Side-chain variants of a nanobody against UPF0235 protein MBEBAB_0597

The target was UPF0235 protein MBEBAB_0597, taken as the sequence: MTRLTVRLTPRGGADCIDGWETDAGGRPVLKVRVRAAPTDGQANAGLLVLIARTLKIPKSDVALARGASARVKTLEITGLSEAEIRARLDLDG

The starting nanobody, numbered sequentially along its chain, was: QVQLQESGGGLVQAGGSLRLSCAASGFTVSSALMGWYRQAPGKEREFVAAINRRGNTYYADSVKGRFTISRDNAKNTVYLQMNSLKPEDTAVYYCAALAVIDGKLGMYWGQGTQVTVSS

Predicted complex (target, then binder):
């Protein structure tokens, strides 16, 4: 499993990936917006769908590991390495 | 019909070099994420390298600095230059494409080419 750190913005007007930022510890954080509201796990569900679609992997291979109630979340990705995840996130350029 | 044909594998001494080729047909390599994977006996397939549509490259940590992926659009071919080879690099190497064909995103694989690095 590979961990992916995400900053999620709910009610962001679109479901899209906005690129990378660096946290205070120098670690990469993927910026993501979803249309879904922050309540009842809707934003989390939208996040998992968007990531799976973008990585071209089954939804069951993307899991929320930490941060269910936080903007910064940790996902676990099955079947892809960190380098492979980066390659696929940059497919369009 | 999508096809990926690898070539250039073989037996090489540790510290040596090989260049793998992947000739593609049925799509344009510059329109896809092109990559190399490898599988050693008894192990899971692992990612080696990729080149995206803009030409950005990505490498597994185990090969970074030793392997270089490149693309020749005129020949519709992707290469993997493998330098400073180690016995741990022994595997079947597969070319792969993540491409949109007939409006449908798919993952396509070659048949593989054996690389054996002797100590």
């Amino acid at each position: 499993m590979t961990r992916l750190t995400v900053r999620l913005t709910p009610r962001g007007g679109a479901d899209c990936i906005d690129g990378w930022e660096t946290d205070a510890g120098g670690r990469p954080v993927l910026k993501v917006r979803v249309r879904a509201a922050p309540t009842d796990g809707q934003a989390n569900a939208g996040l998992l769908v968007l990531i799976a679609r973008t990585l071209k992997i089954p939804k069951s291979d993307v899991a929320l590991a930490r941060g269910a109630s936080a903007r910064v979340k940790t996902l676990e990705i099955t079947g892809l390495s960190e380098a492979e995840i980066r390659a696929r996130l940059d497919l369009d350029g | 019909q999508v096809q990926l044909q690898e070539s250039g594998g073989g037996l090489v001494q540790a510290g040596g070099s090989l260049r793998l080729s992947c000739a593609a047909s049925g799509f344009t390599v510059s329109s896809a994420l092109m990559g190399w994977y490898r599988q050693a006996p008894g192990k899971e397939r692992e990612f080696v390298a990729a080149i995206n549509r803009r030409g950005n490259t990505y490498y597994a940590d185990s090969v970074k600095g030793r392997f270089t992926i490149s693309r020749d659009n005129a020949k519709n071919t992707v290469y993997l230059q493998m330098n400073s080879l180690k016995p741990e690099d022994t595997a079947v190497y597969y070319c792969a494409a993540l491409a949109v064909i007939d409006g449908k995103l798919g993952m396509y694989w070659g048949q593989g080419t054996q690389v054996t690095v002797s100590s």

All structures and binding changes described here were predicted by computation, and none was measured.

The first trial, R53E, was predicted to impair binding severely. Arg53, in CDR2 of the binder, had rested against target Asp92 and formed a salt bridge with it, whereas the glutamate variant could not be placed reliably on the target. Reversing the charge presumably turned attraction to this acidic loop into repulsion. The starting design remained the incumbent.

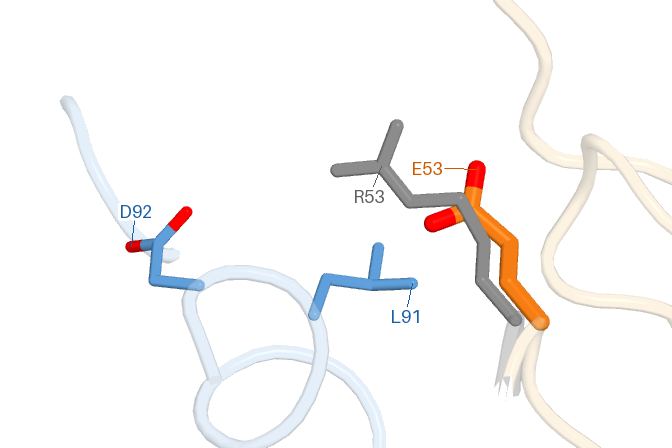
The R53E swap beside target Leu91 and Asp92, with the old side chain in gray, the new one in orange and target residues in blue. Each close-up shows one of several predicted models, with close polar atoms joined by dashes; the description keeps to bonds found in a majority of the models.

The L33I variant was predicted to bind worse and was set aside. Leu33, in CDR1, had lain against Ala87 and Arg88 of a target helix, and with isoleucine the binding arrangement became uncertain. Isoleucine is equally large but branches nearer the backbone, which suggested that shape mattered at this contact.

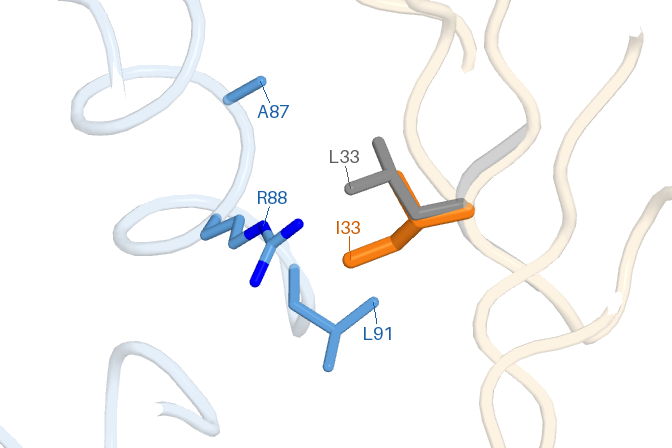
L33I, laid onto the earlier design's pose, with target Ala87, Arg88 and Leu91.

With Y58W, predicted binding deteriorated sharply relative to the incumbent. Tyr58 of CDR2 had covered target Arg86, Ala87 and Asp90 and hydrogen-bonded to Asp90. The variant gave no dependable model of the complex, but tryptophan lacks the hydroxyl, and its larger ring may have fitted poorly against the helix.

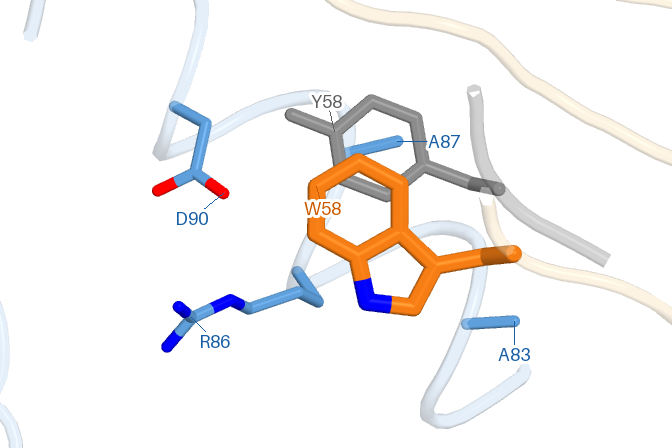
Y58W with target Ala83, Arg86, Ala87 and Asp90.

The CDR3 swap L105S brought a predicted improvement. The binder's Leu105 had leaned on Lys56 in a target loop, while the shorter serine only grazed it. A small polar residue may have been a better neighbor for the charged lysine, although the reduced contact did not itself explain the gain. This variant became the incumbent.

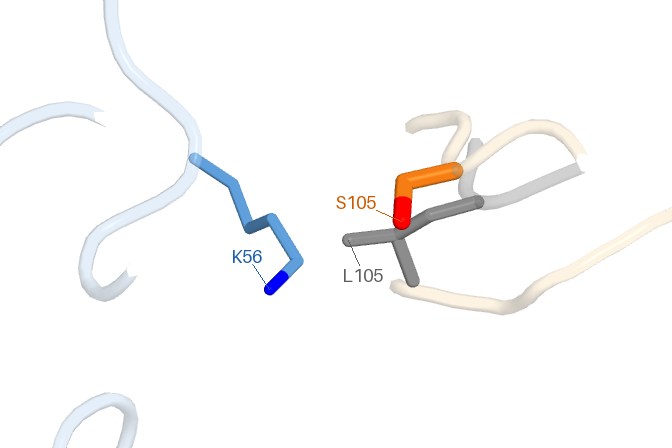
L105S beside target Lys56.

The L98R variant was expected to bind far worse than the new incumbent. Leu98 of CDR3 had sat against target Lys56 and Arg88, and no convincing arrangement emerged once it was replaced. Bringing a long, positively charged side chain toward these basic residues was a likely source of repulsion.

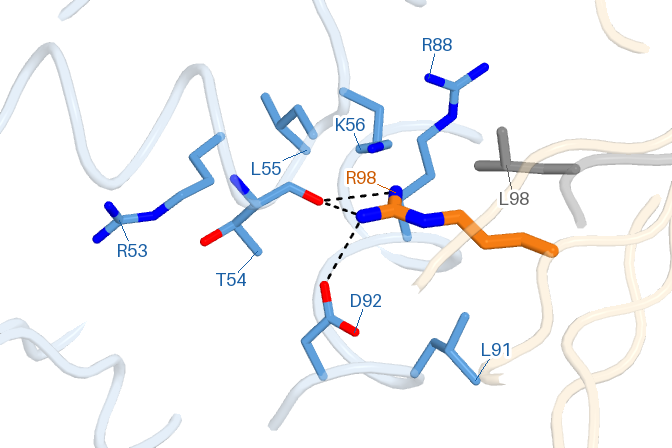
L98R with the target's Arg53, Thr54, Leu55, Lys56, Arg88, Leu91 and Asp92.

For R54S, computed binding persisted essentially unchanged. Arg54 of CDR2 had touched target Gly93 and hydrogen-bonded to its backbone, whereas serine formed a hydrogen bond with target Asp92. One polar contact seemed to stand in for another, and the incumbent kept its arginine.

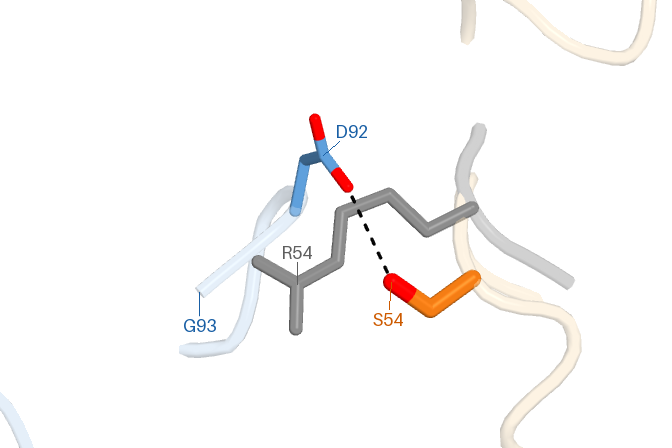
R54S beside target Asp92 and Gly93.

Y58D caused a large impairment in modelled binding. In place of the binder tyrosine's contacts with target Arg86, Ala87 and Asp90, including its hydrogen bond to Asp90, there was no trustworthy bound structure. Aspartate removed the aromatic surface and probably set a negative charge near that of Asp90. Together with the tryptophan result, this suggested that the site suited tyrosine's particular combination of ring and hydroxyl, and Tyr58 stayed.

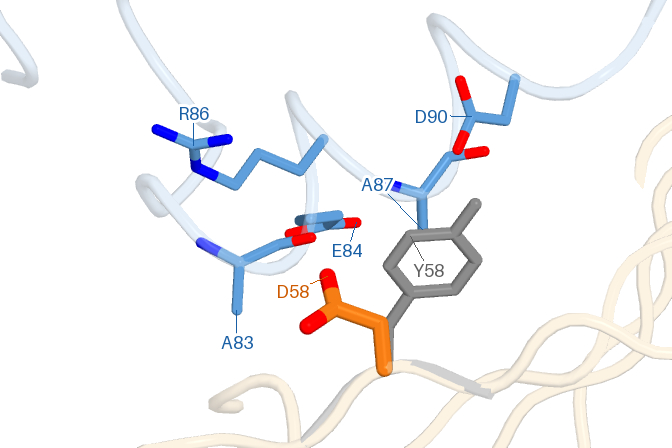
Y58D, laid onto the earlier design's pose, with target Ala83, Glu84, Arg86, Ala87 and Asp90.

The N56D variant was predicted to bind about as well as the incumbent. Neither asparagine nor aspartate at this CDR2 position held a consistent contact with the target. The binder's Arg54 lost its contact and backbone hydrogen bond with target Gly93, apparently at little cost. The swap was not adopted.

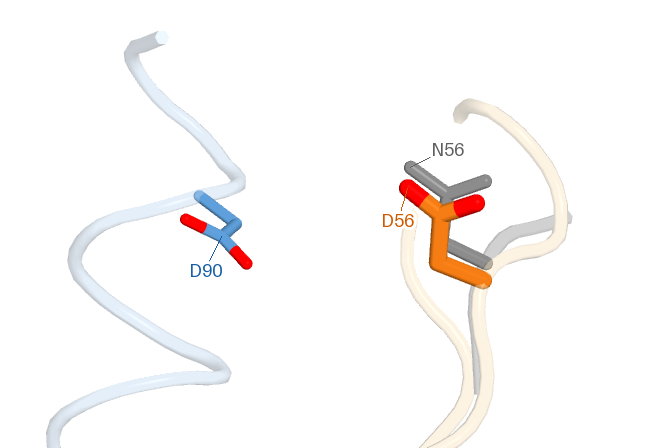
N56D near target Asp90.

With N52L, computed binding deteriorated. Asn52 of CDR2 had only brushed target Asp90, and leucine made fuller contact with both Ala87 and Asp90. Elsewhere, however, the binder's Leu98 came away from target Arg88. That loss, or the cost of covering a carboxylate with a side chain unable to hydrogen-bond to it, may have outweighed the added contact. The incumbent was unchanged.

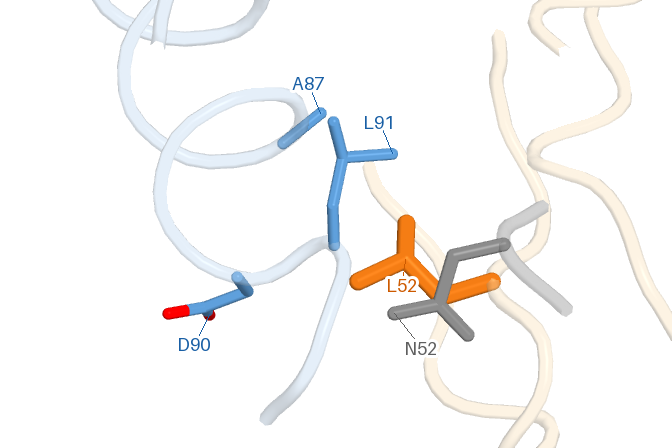
N52L with target Ala87, Asp90 and Leu91.

G106D, in CDR3, gave a predicted improvement. Neither the glycine nor the aspartate engaged the target consistently, so the effect appeared to be indirect. The binder's Asn52 gained a hydrogen bond to target Asp90, and the backbone of its Ser105 gained one to target Lys56, while its Arg54 lost the bond to the backbone of target Gly93. Replacing a flexible glycine may have steadied CDR3 in a shape that presented its backbone to the lysine. The variant, now carrying L105S and G106D, became the incumbent.

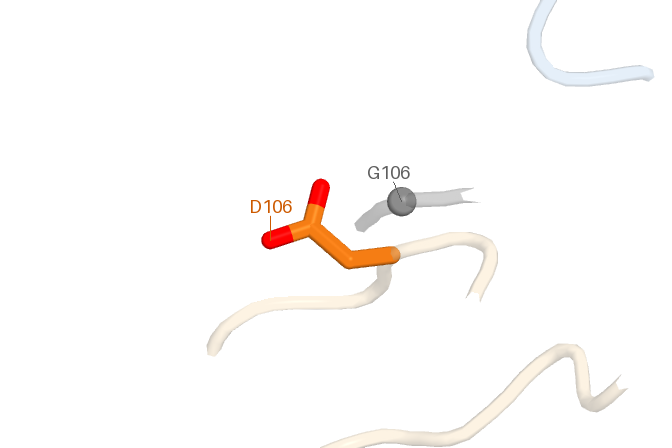
G106D, with no target residue close enough to be drawn.

The L33Y variant was expected to bind far worse and was discarded. Tyrosine lay against target Ala87 and Arg88, as the binder's Leu33 had, but the surrounding contacts shifted. Framework residue Tyr37 lost a hydrogen bond to target Arg88, the binder's Ser105 exchanged its backbone hydrogen bond to target Lys56 for simple contact, and its Arg54 came to rest on target Asp90. The bulky ring may have displaced the binder enough to break these bonds. As with isoleucine, the result pointed to a space fitted to leucine.

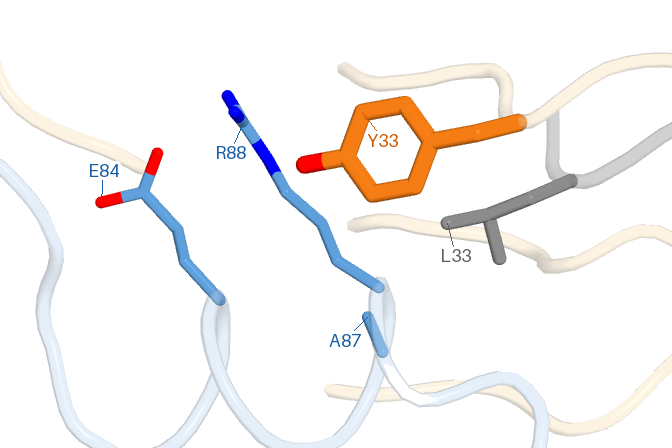
L33Y with target Glu84, Ala87 and Arg88.

For L98Q, modelled binding declined relative to the incumbent. Glutamine kept the contact with target Lys56 that the binder's Leu98 had made, but the backbone hydrogen bond from Ser105 of CDR3 to that lysine disappeared. A new bond from the binder's Asn52 to the backbone of target Asp90 evidently did not compensate. Since both arginine and glutamine had fared poorly, position 98 seemed to prefer a nonpolar side chain, which can lie along the hydrocarbon portion of a lysine or arginine.

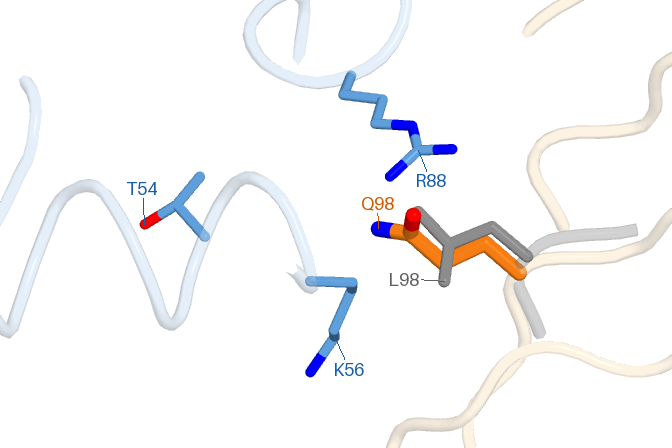
L98Q with target Thr54, Lys56 and Arg88.

A50M was predicted to impair binding. Ala50 of CDR2 had scarcely reached target Ala87, whereas methionine pressed against it, and the binder's Arg54 gained a hydrogen bond to the backbone of target Asp92. These added contacts did not explain the decline. The longer side chain may have crowded the helix, and alanine was retained.

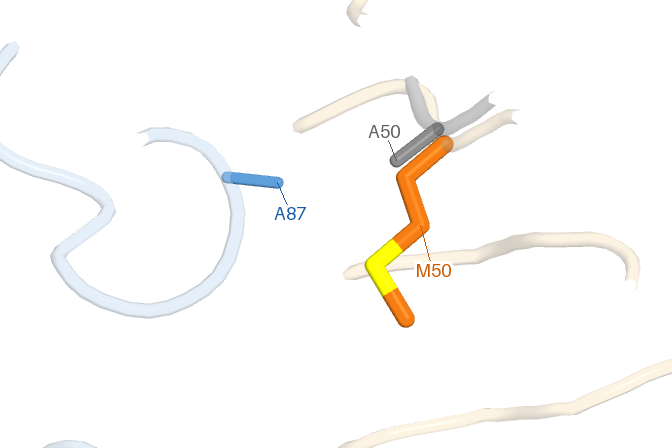
A50M beside target Ala87.

The R54H variant was computed to bind about the same as the incumbent. The binder's Arg54 had by now only glancing contact with target Asp92 and Gly93, and histidine similarly skimmed Asp92. The binder's Leu33 gained contact with target Leu91, while its Asn52 lost the hydrogen bond to target Asp90. Like the earlier serine swap, this suggested that position 54 was tolerant, and the change was not carried forward.

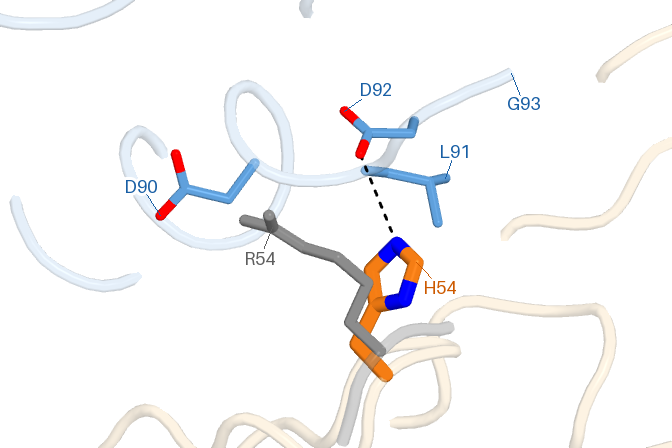
R54H with target Asp90, Leu91, Asp92 and Gly93.

With R53K, predicted binding held roughly steady. In the incumbent, the binder's Arg53 no longer showed its initial salt bridge or any other persistent target contact, and lysine made none either. Set beside the large loss with glutamate, this suggested that the charge near the target's acidic loop mattered more than the exact side chain carrying it. Arginine remained.

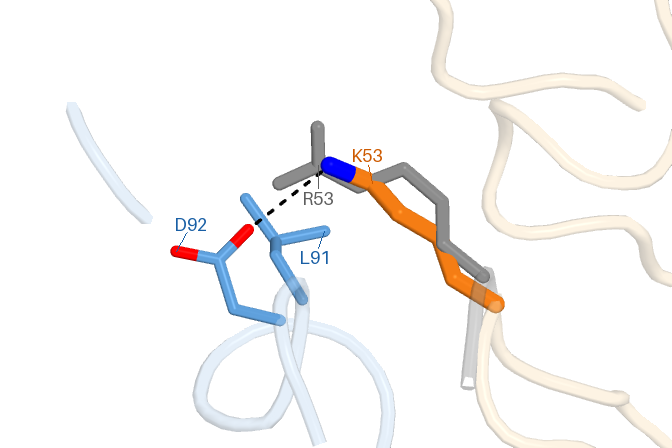
R53K near target Leu91 and Asp92.

N52S yielded an improvement in computed binding. The binder's Asn52 had hydrogen-bonded to target Asp90, and serine kept such a bond while also settling against that residue. Its short side chain may have allowed CDR2 to approach more closely while still giving the carboxylate a hydrogen-bond donor, which leucine could not offer. The swap joined L105S and G106D in the new incumbent.

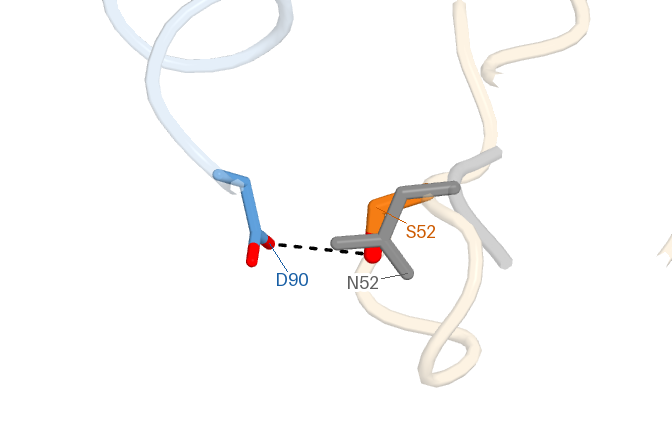
N52S beside target Asp90.

The S52D variant was predicted to bind far worse. Where the binder's Ser52 had touched and hydrogen-bonded to target Asp90, aspartate placed one negative charge close to another. Other CDR2 contacts with Asp90 were lost as well, namely a salt bridge from Arg54, a hydrogen bond from Asn56 and the packing of Tyr58. Repulsion at one position had apparently disturbed the whole group around this target residue, and the incumbent stood.

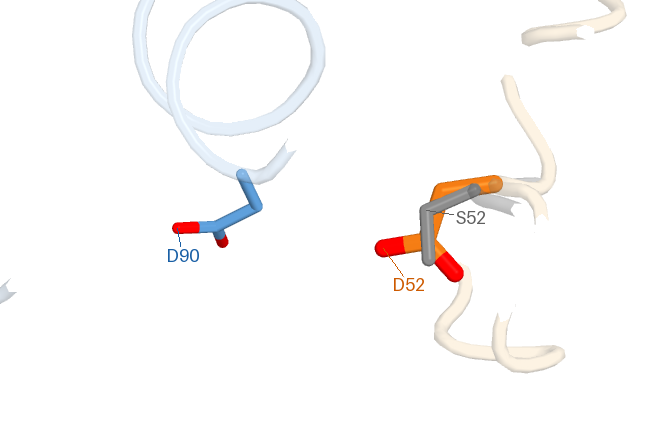
S52D beside target Asp90.

With S52H, modelled binding deteriorated greatly. Histidine still lay against target Asp90 but lacked the hydrogen bond made by the binder's serine. Its ring was probably too large to take up the same bonding geometry. Across the residues tried at position 52, a small, uncharged hydrogen-bond donor seemed the best match, and serine was kept.

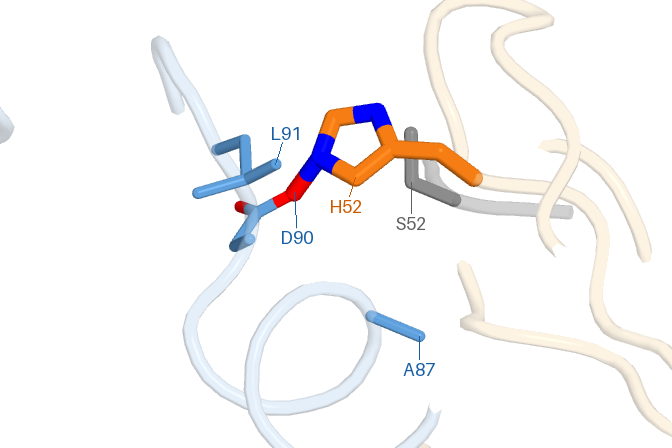
S52H with target Ala87, Asp90 and Leu91.

The best design overall carried N52S, L105S and G106D. It was predicted to bind far better than the starting nanobody, although its modelled interface was only moderately certain. Its sequence was: QVQLQESGGGLVQAGGSLRLSCAASGFTVSSALMGWYRQAPGKEREFVAAISRRGNTYYADSVKGRFTISRDNAKNTVYLQMNSLKPEDTAVYYCAALAVIDGKSDMYWGQGTQVTVSS

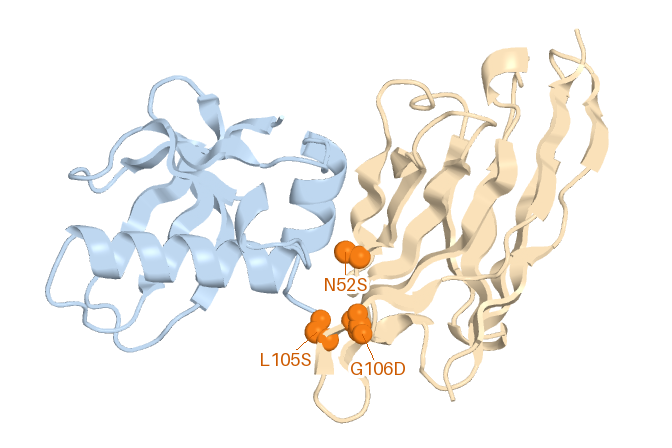
The whole final complex, with the target in pale blue, the binder in pale orange and the side chains that differ from the start as orange spheres.

Taken together, the predictions favored a binder that covered the target helix from Ala83 to Arg88 with closely fitted nonpolar and aromatic side chains. In the final model, the binder's Leu33 lay on target Ala87 and Arg88, and its Tyr58 on target Arg86, Ala87 and Asp90. Two framework residues, neither of which was varied, completed this surface: Phe47 met target Ala83 and Glu84, and Tyr37 hydrogen-bonded to target Glu84 and Arg88.

At the target's acidic loop, the predictions favored hydrogen-bond donors and compatible charge. Target Asp90 received hydrogen bonds from the binder's Ser52, Asn56 and Tyr58, and the binder's Arg54 formed salt bridges with target Asp90 and Asp92. The small hydroxyl side chain at 52 and the tyrosine at 58 appeared to matter most, since positions 54 and 56 had tolerated swaps in earlier incumbents. Near target Lys56, the preferred binder residues were a nonpolar leucine at 98 and a small serine at 105 that bonded through its backbone, with aspartate at 106 apparently helping indirectly. The predictions disfavored negative charge at binder positions 52 and 53, positive or polar side chains at 98, added bulk at 50 and 52, and each replacement tried for Leu33 and Tyr58.